# Designing a minibinder against a YHS domain-containing protein

The target was a YHS domain-containing protein from a Gemmatimonadota bacterium.

Target sequence: MAGAQRSTSSVSAATQVRHFAINVDDAGVALHGHDPVSYFTDSKPQLGNAAFTATHEGATYRFASASHRDVFVAAPARYLPQYGGYCAMGVTGGAKYDIDPSAWRIEDGKLFLNKNPSVQKSWLKDIPGNITKADSKWPKILGDTPKGR

Starting binder: QNSEDGVSSEENKAIIKILEKAIKIVYRIIMILSKLAASTSDAGILEFIARIKQILYDIANILEEELYRRRQQ

The two are predicted to dock like this:
Amino acid sequence: MAGAQRSTSSVSAATQVRHFAINVDDAGVALHGHDPVSYFTDSKPQLGNAAFTATHEGATYRFASASHRDVFVAAPARYLPQYGGYCAMGVTGGAKYDIDPSAWRIEDGKLFLNKNPSVQKSWLKDIPGNITKADSKWPKILGDTPKGR
Amino acid sequence: QNSEDGVSSEENKAIIKILEKAIKIVYRIIMILSKLAASTSDAGILEFIARIKQILYDIANILEEELYRRRQQ
Repeated sequence: MAGAQRSTSSVSAATQVRHFAINVDDAGVALHGHDPVSYFTDSKPQLGNAAFTATHEGATYRFASASHRDVFVAAPARYLPQYGGYCAMGVTGGAKYDIDPSAWRIEDGKLFLNKNPSVQKSWLKDIPGNITKADSKWPKILGDTPKGR
Repeated sequence: QNSEDGVSSEENKAIIKILEKAIKIVYRIIMILSKLAASTSDAGILEFIARIKQILYDIANILEEELYRRRQQ
């Protein structure tokens, strides 16, 4: 195909990215820019780099390395936080709260996040019960508006 | 009498409820497509489903942004 395609663009007001099912910031970045793979490989929250990204189901994930990005892209379900990356305790009550990336737990190979360390302490008191409750509620609240965003 | 403000407020509340319902419908369709994708390993079908899901996420984003805008009024 031969020919120059002139791109016409109009600069508009900043567009905010919304995604009710995935906990993202205004730029559409999940997990406060933290690497979801690092929780599994390094047992710690680690800030991702804007140079290493992947888009999955309408959300942008950042990674600490190209290797982590490639691992995620090959099997996203293994590394995605449960409940769209919303507070696991909040979902038991049918609400979507933001999280602290440091309030994390891997249970049965799944990543769970909570609003803060205090909420996580409550969640840890009955992990199986809280997971059962949240699993039942989550499909029903996918399209619900997040709290505090 | 504050009827104009009341009517405008009632119309905005009605639009908000419509947007909330529309967003939930979009996510129900996304969930159905995700279940369908889980039942196949055909790469062509998976790519087609992924393209449809991306369109639905784009629609959801438009509706969600409008919902937020209306709630700020």

All structures and effects described here came from a prediction model, and real binding may differ.

## The edge of helix 1

In round 1, M31V was predicted to be beneficial. The binder's Met31 had rested against target Leu142, whereas the shorter, branched valine met Pro139, which may have offered a better hydrophobic fit. Binder Lys24 lost its packing against target Gly143, and binder Tyr27 let go of target Phe20. Even so, the variant became the parent sequence.

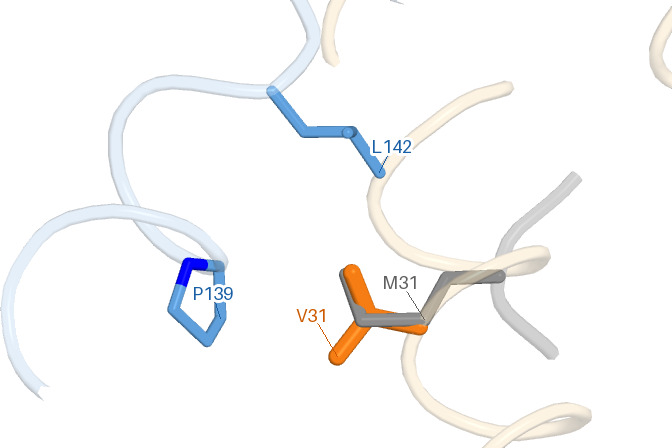
M31V beside target Pro139 and Leu142, with the old side chain in gray, the new one in orange and target residues in blue. Here and below, any dashes link polar atoms that lie close in one sampled model; only those that persist from model to model count as bonds in the text.

## Along helix 2

Round 2 combined E64D and Y68W, and the pair was predicted to be strongly deleterious. In the parent sequence, Glu64 lay against target Arg18, His19 and Phe20 and hydrogen-bonded to the Phe20 backbone, while Tyr68 leaned on Arg18. The variant had no reliable binding pose, and the effects of the two changes could not be separated.

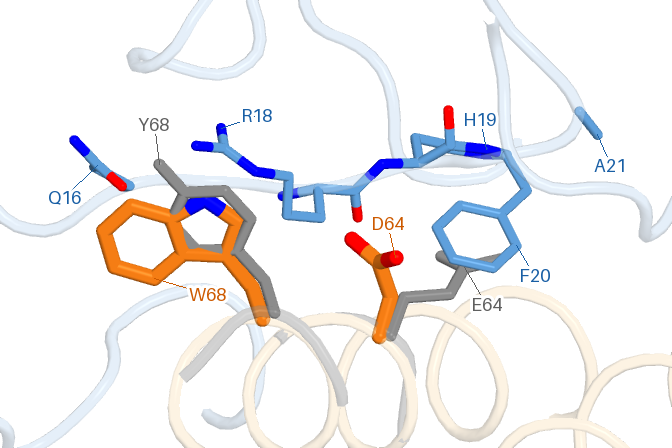
E64D and Y68W overlaid on the parent's pose, with target Gln16 and Arg18 to Ala21.

R51A and Q54E, in round 3, were together predicted to be beneficial, and both were kept. Neither arginine nor alanine at binder position 51 held a steady contact. Gln54 had only grazed target Glu57 and Gly58, but Glu54 packed against Glu57 and hydrogen-bonded to its backbone, despite their like charges. Binder Asn61 gained a hydrogen bond to the target's Gly58 backbone, while binder Tyr57 lost its bond to Glu57. A closer fit to this loop may have helped, though neither change was tried alone.

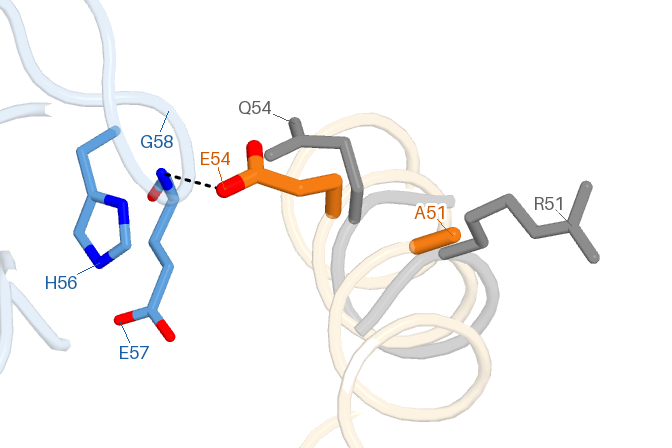
Q54E and R51A, with target His56, Glu57 and Gly58.

## The aromatic contacts and their neighbors

Round 4 brought Y27D, which was predicted to be severely deleterious. Tyr27, on the binder's first helix, had packed against target Ala21, Leu142 and Gly143. With aspartate, the model could not place the binder confidently. A small, charged side chain was probably a poor substitute for a broad ring on this largely nonpolar patch.

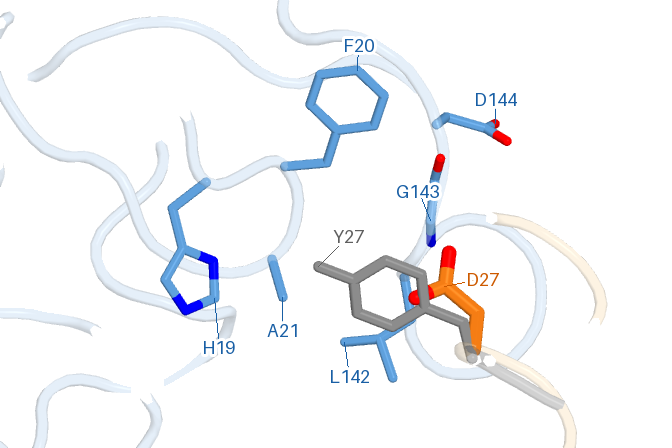
Y27D overlaid on the parent's pose, with target His19 to Ala21 and Leu142 to Asp144.

For Y57D with R71G, in round 5, the prediction was strongly deleterious. The binder's Tyr57 had lain against target His19 and Glu57, and its Arg71 had hydrogen-bonded to target Thr145. No dependable pose remained. Aspartate might have been repelled by Glu57, and glycine tends to weaken helices, but either change could have been responsible.

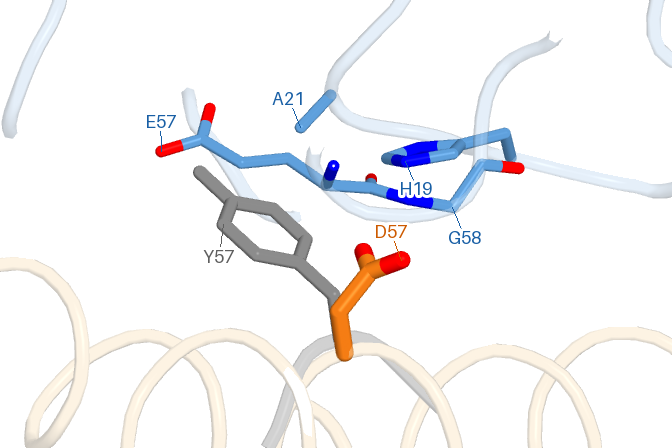
Y57D overlaid on the parent's pose, with target His19, Ala21, Glu57 and Gly58.

Round 6 tested E64D alone, and it was predicted to be highly deleterious, leaving no trustworthy pose. Aspartate keeps the charge of glutamate but is one carbon shorter, so the binder likely needed that reach to lie along target Arg18 to Phe20 and bond to the backbone. This change was enough to account for round 2, leaving the effect of Y68W unknown.

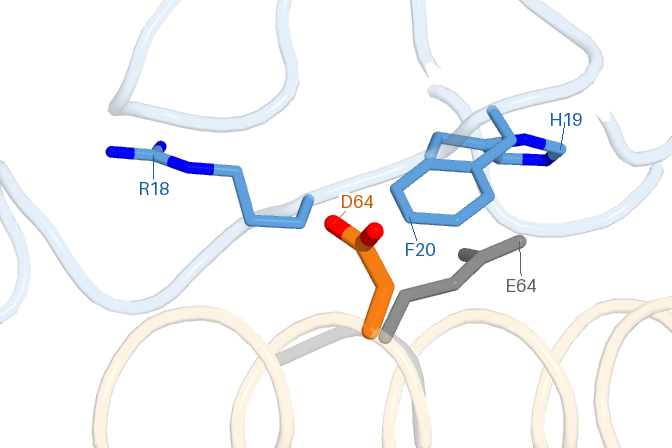
E64D overlaid on the parent's pose, with target Arg18, His19 and Phe20.

## Beside the target's N-terminal stretch

In round 7, E65Y and L67I were jointly predicted to be strongly deleterious. Binder Glu65 had packed against target Val17 and Arg18. Tyrosine reached instead to Ala13, Ala14 and Gln16, bonding to the alanines' backbone, while Ile67 kept leucine's contact with target Phe20. Farther along the binder, Glu54 lost its packing on target Glu57, and Asn61 moved its backbone bond from target Gly58 to Arg18. The new contacts may have come at the expense of the Glu57 loop.

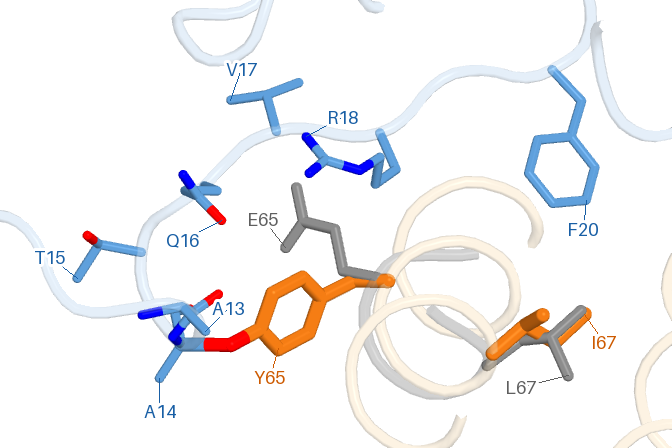
E65Y and L67I, with target Ala13 to Arg18 and Phe20.

## The face of helix 1

Y27R, the change in round 8, was predicted to be highly deleterious. The binder adopted a different pose, in which Arg27 hydrogen-bonded to target His56 and the Thr55 backbone and touched Val73. Tyrosine's contacts with Ala21, Leu142 and Gly143 were gone, suggesting that this patch suited a positive charge no better than a negative one.

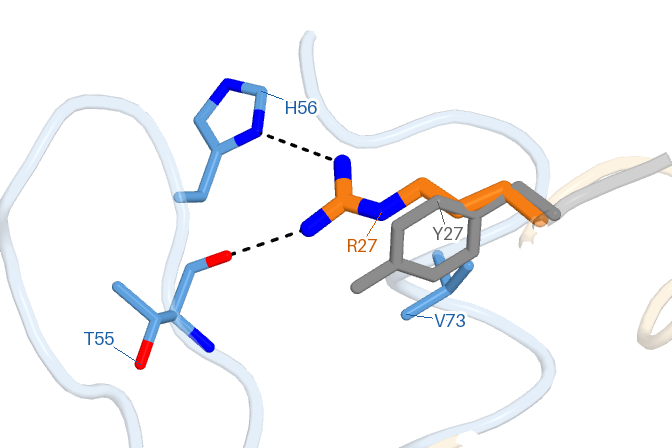
Y27R with the old binder overlaid on the new pose, beside target Thr55, His56 and Val73.

Round 9 made the change I23A, with a strongly deleterious predicted effect. Binder Ile23 had packed against target Phe20, but alanine made no lasting contact. The pose shifted, and although new contacts formed elsewhere, binder Tyr27 left target Ala21 and binder Glu64 lost its bond to the Phe20 backbone. Isoleucine's bulk apparently helped hold both helices in position.

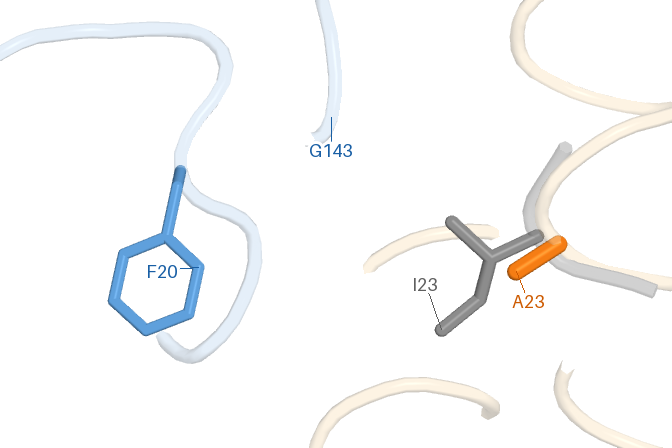
I23A, with target Phe20 and Gly143.

## The middle of helix 2

N61I was predicted to be beneficial in round 10 and entered the parent sequence. The binder's Asn61 had touched target His19 and hydrogen-bonded to the Gly58 backbone. Isoleucine gave up that bond and packed against both residues. Nonpolar coverage seemed to be worth more here than the hydrogen bond, and isoleucine also tends to suit a helix better than asparagine.

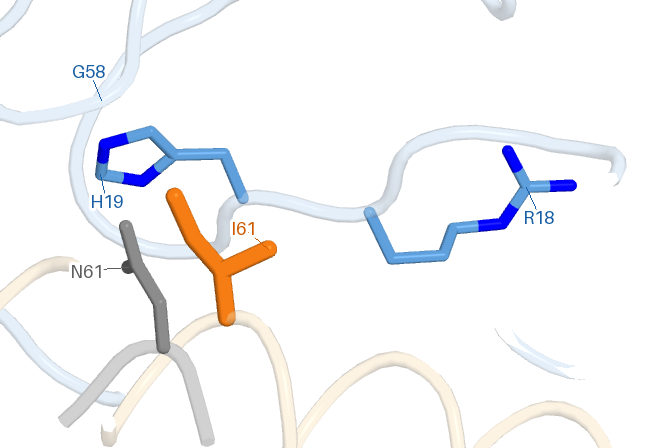
N61I, with target Arg18, His19 and Gly58.

Round 11's change, E65T, was predicted to be neutral, so the parent sequence stayed as it was. Threonine traded glutamate's packing on target Val17 and Arg18 for a hydrogen bond to the Arg18 backbone, and binder Tyr27 gained one to the target's Ala21 backbone. The gains and losses may simply have balanced.

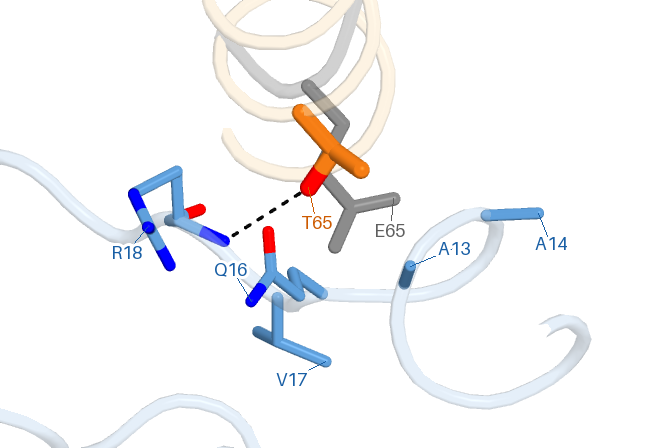
E65T, with target Ala13, Ala14, Gln16, Val17 and Arg18.

## Across both helices

Y27E and E64D, paired in round 12, were predicted to be severely deleterious. No credible pose replaced the one in which binder Tyr27 covered target Ala21, Leu142 and Gly143 and binder Glu64 lined Arg18 to Phe20. Because E64D had done as much alone, this said little about glutamate at position 27.

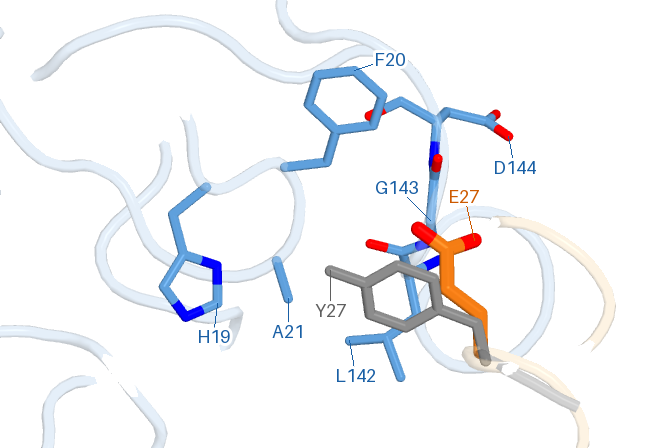
Y27E overlaid on the parent's pose, with target His19 to Ala21 and Leu142 to Asp144.

## The C-terminal part of helix 2

In round 13, E65F came out neutral in the prediction and was not kept. Phenylalanine packed against target Ala14 and Gln16, where glutamate had met Val17 and Arg18. A ring was therefore tolerated at binder position 65. That cast some suspicion on L67I in round 7, although tyrosine's hydroxyl and the different parent sequence could also have mattered.

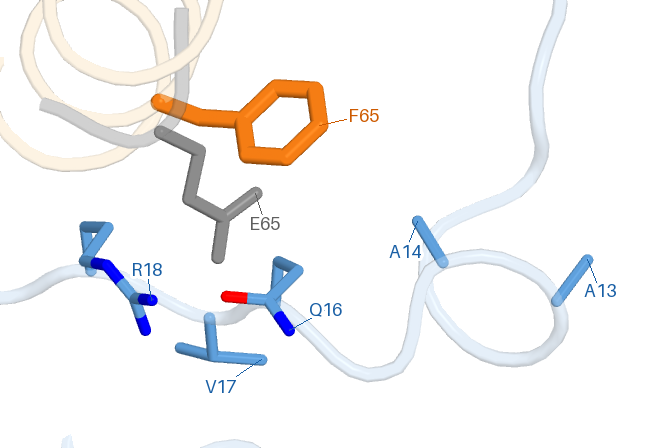
E65F, with target Ala13, Ala14, Gln16, Val17 and Arg18.

R71F, in round 14, was predicted to be neutral, and arginine stayed. The binder's Arg71 had hydrogen-bonded to target Thr145, while phenylalanine found no steady partner. That bond appeared dispensable, which pointed toward Y57D as the trouble in round 5 without clearing the glycine.

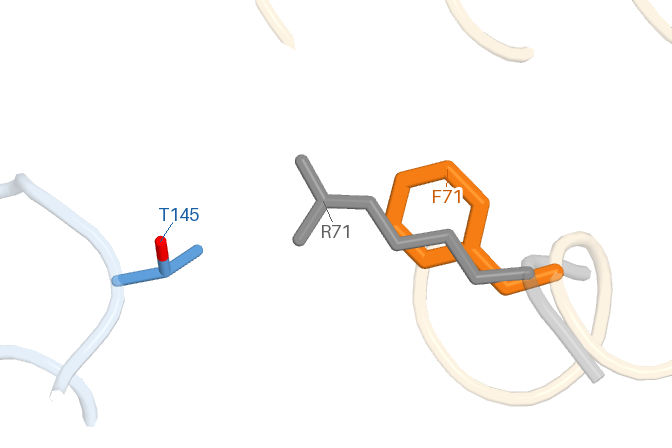
R71F, with target Thr145.

## Around the Leu142 and Glu57 patches

Round 15 joined Y27R to E54K, and the result was predicted to be strongly deleterious. The parent sequence had Tyr27 on target Ala21, Leu142 and Gly143, and Glu54 bonded to the target's Glu57 backbone. Lysine might have complemented the charge of Glu57, but the model settled on no reliable pose. Y27R had already been damaging alone, so E54K could not be judged.

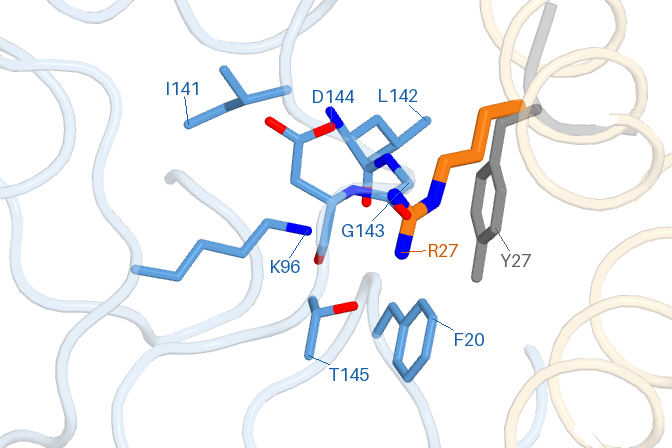
Y27R overlaid on the parent's pose, with target Phe20, Lys96 and Ile141 to Thr145.

In round 16, V26I with E65N was predicted to be neutral, and neither was adopted. Binder position 26 had no steady target contact with either side chain. Asn65 retained the packing on target Val17 and Arg18 and added a bond to the Arg18 backbone, while binder Glu64 lost its contact with Arg18, perhaps an even exchange.

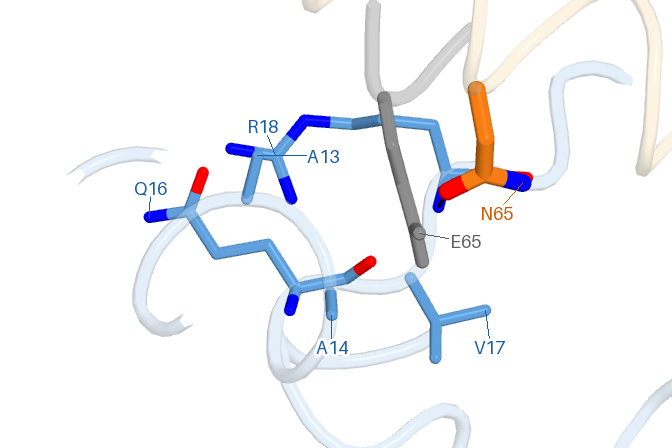
E65N, with target Ala13, Ala14, Gln16, Val17 and Arg18.

## What the target wants from a binder

The best design carried M31V, R51A, Q54E and N61I. It was predicted to be far better than the starting binder, with a confidently modelled interface.

Final binder: QNSEDGVSSEENKAIIKILEKAIKIVYRIIVILSKLAASTSDAGILEFIAAIKEILYDIAIILEEELYRRRQQ

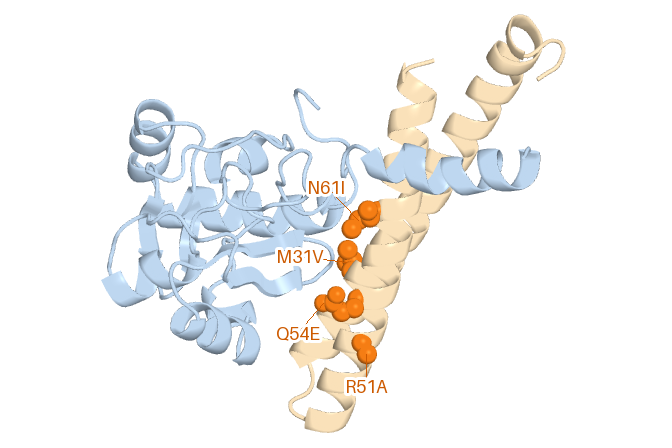
The final complex, with the target in pale blue, the binder in pale orange and side chains that differ from the start as orange spheres.

On helix 1, the predictions favored a bulky hydrophobic residue at position 23 against target Phe20, tyrosine at 27 across Ala21, Leu142 and Gly143, and a compact valine at 31 against Pro139. On helix 2, they favored the full length of Glu64, reaching the target's Phe20 backbone, and a nonpolar Ile61 against His19 and Gly58. Glu54, at the target's Glu57 loop, was favored in company with Ala51.

The modelled interface also included binder Lys53 in a salt bridge with target Glu57, Tyr57 on His19 and Glu57, Leu67 on Phe20, and Tyr68 bonded to Gln16 and Arg18, though none was changed in isolation. Binder position 65 accepted several kinds of side chain, and position 71 did without its hydrogen bond.

The predictions argued most clearly against putting a charge in place of Tyr27, shrinking Ile23 or shortening Glu64. Extra hydrogen bonds did not reliably help, and the favored designs were those that kept close packing on the target's Arg18 to Ala21 loop and the patch around Leu142.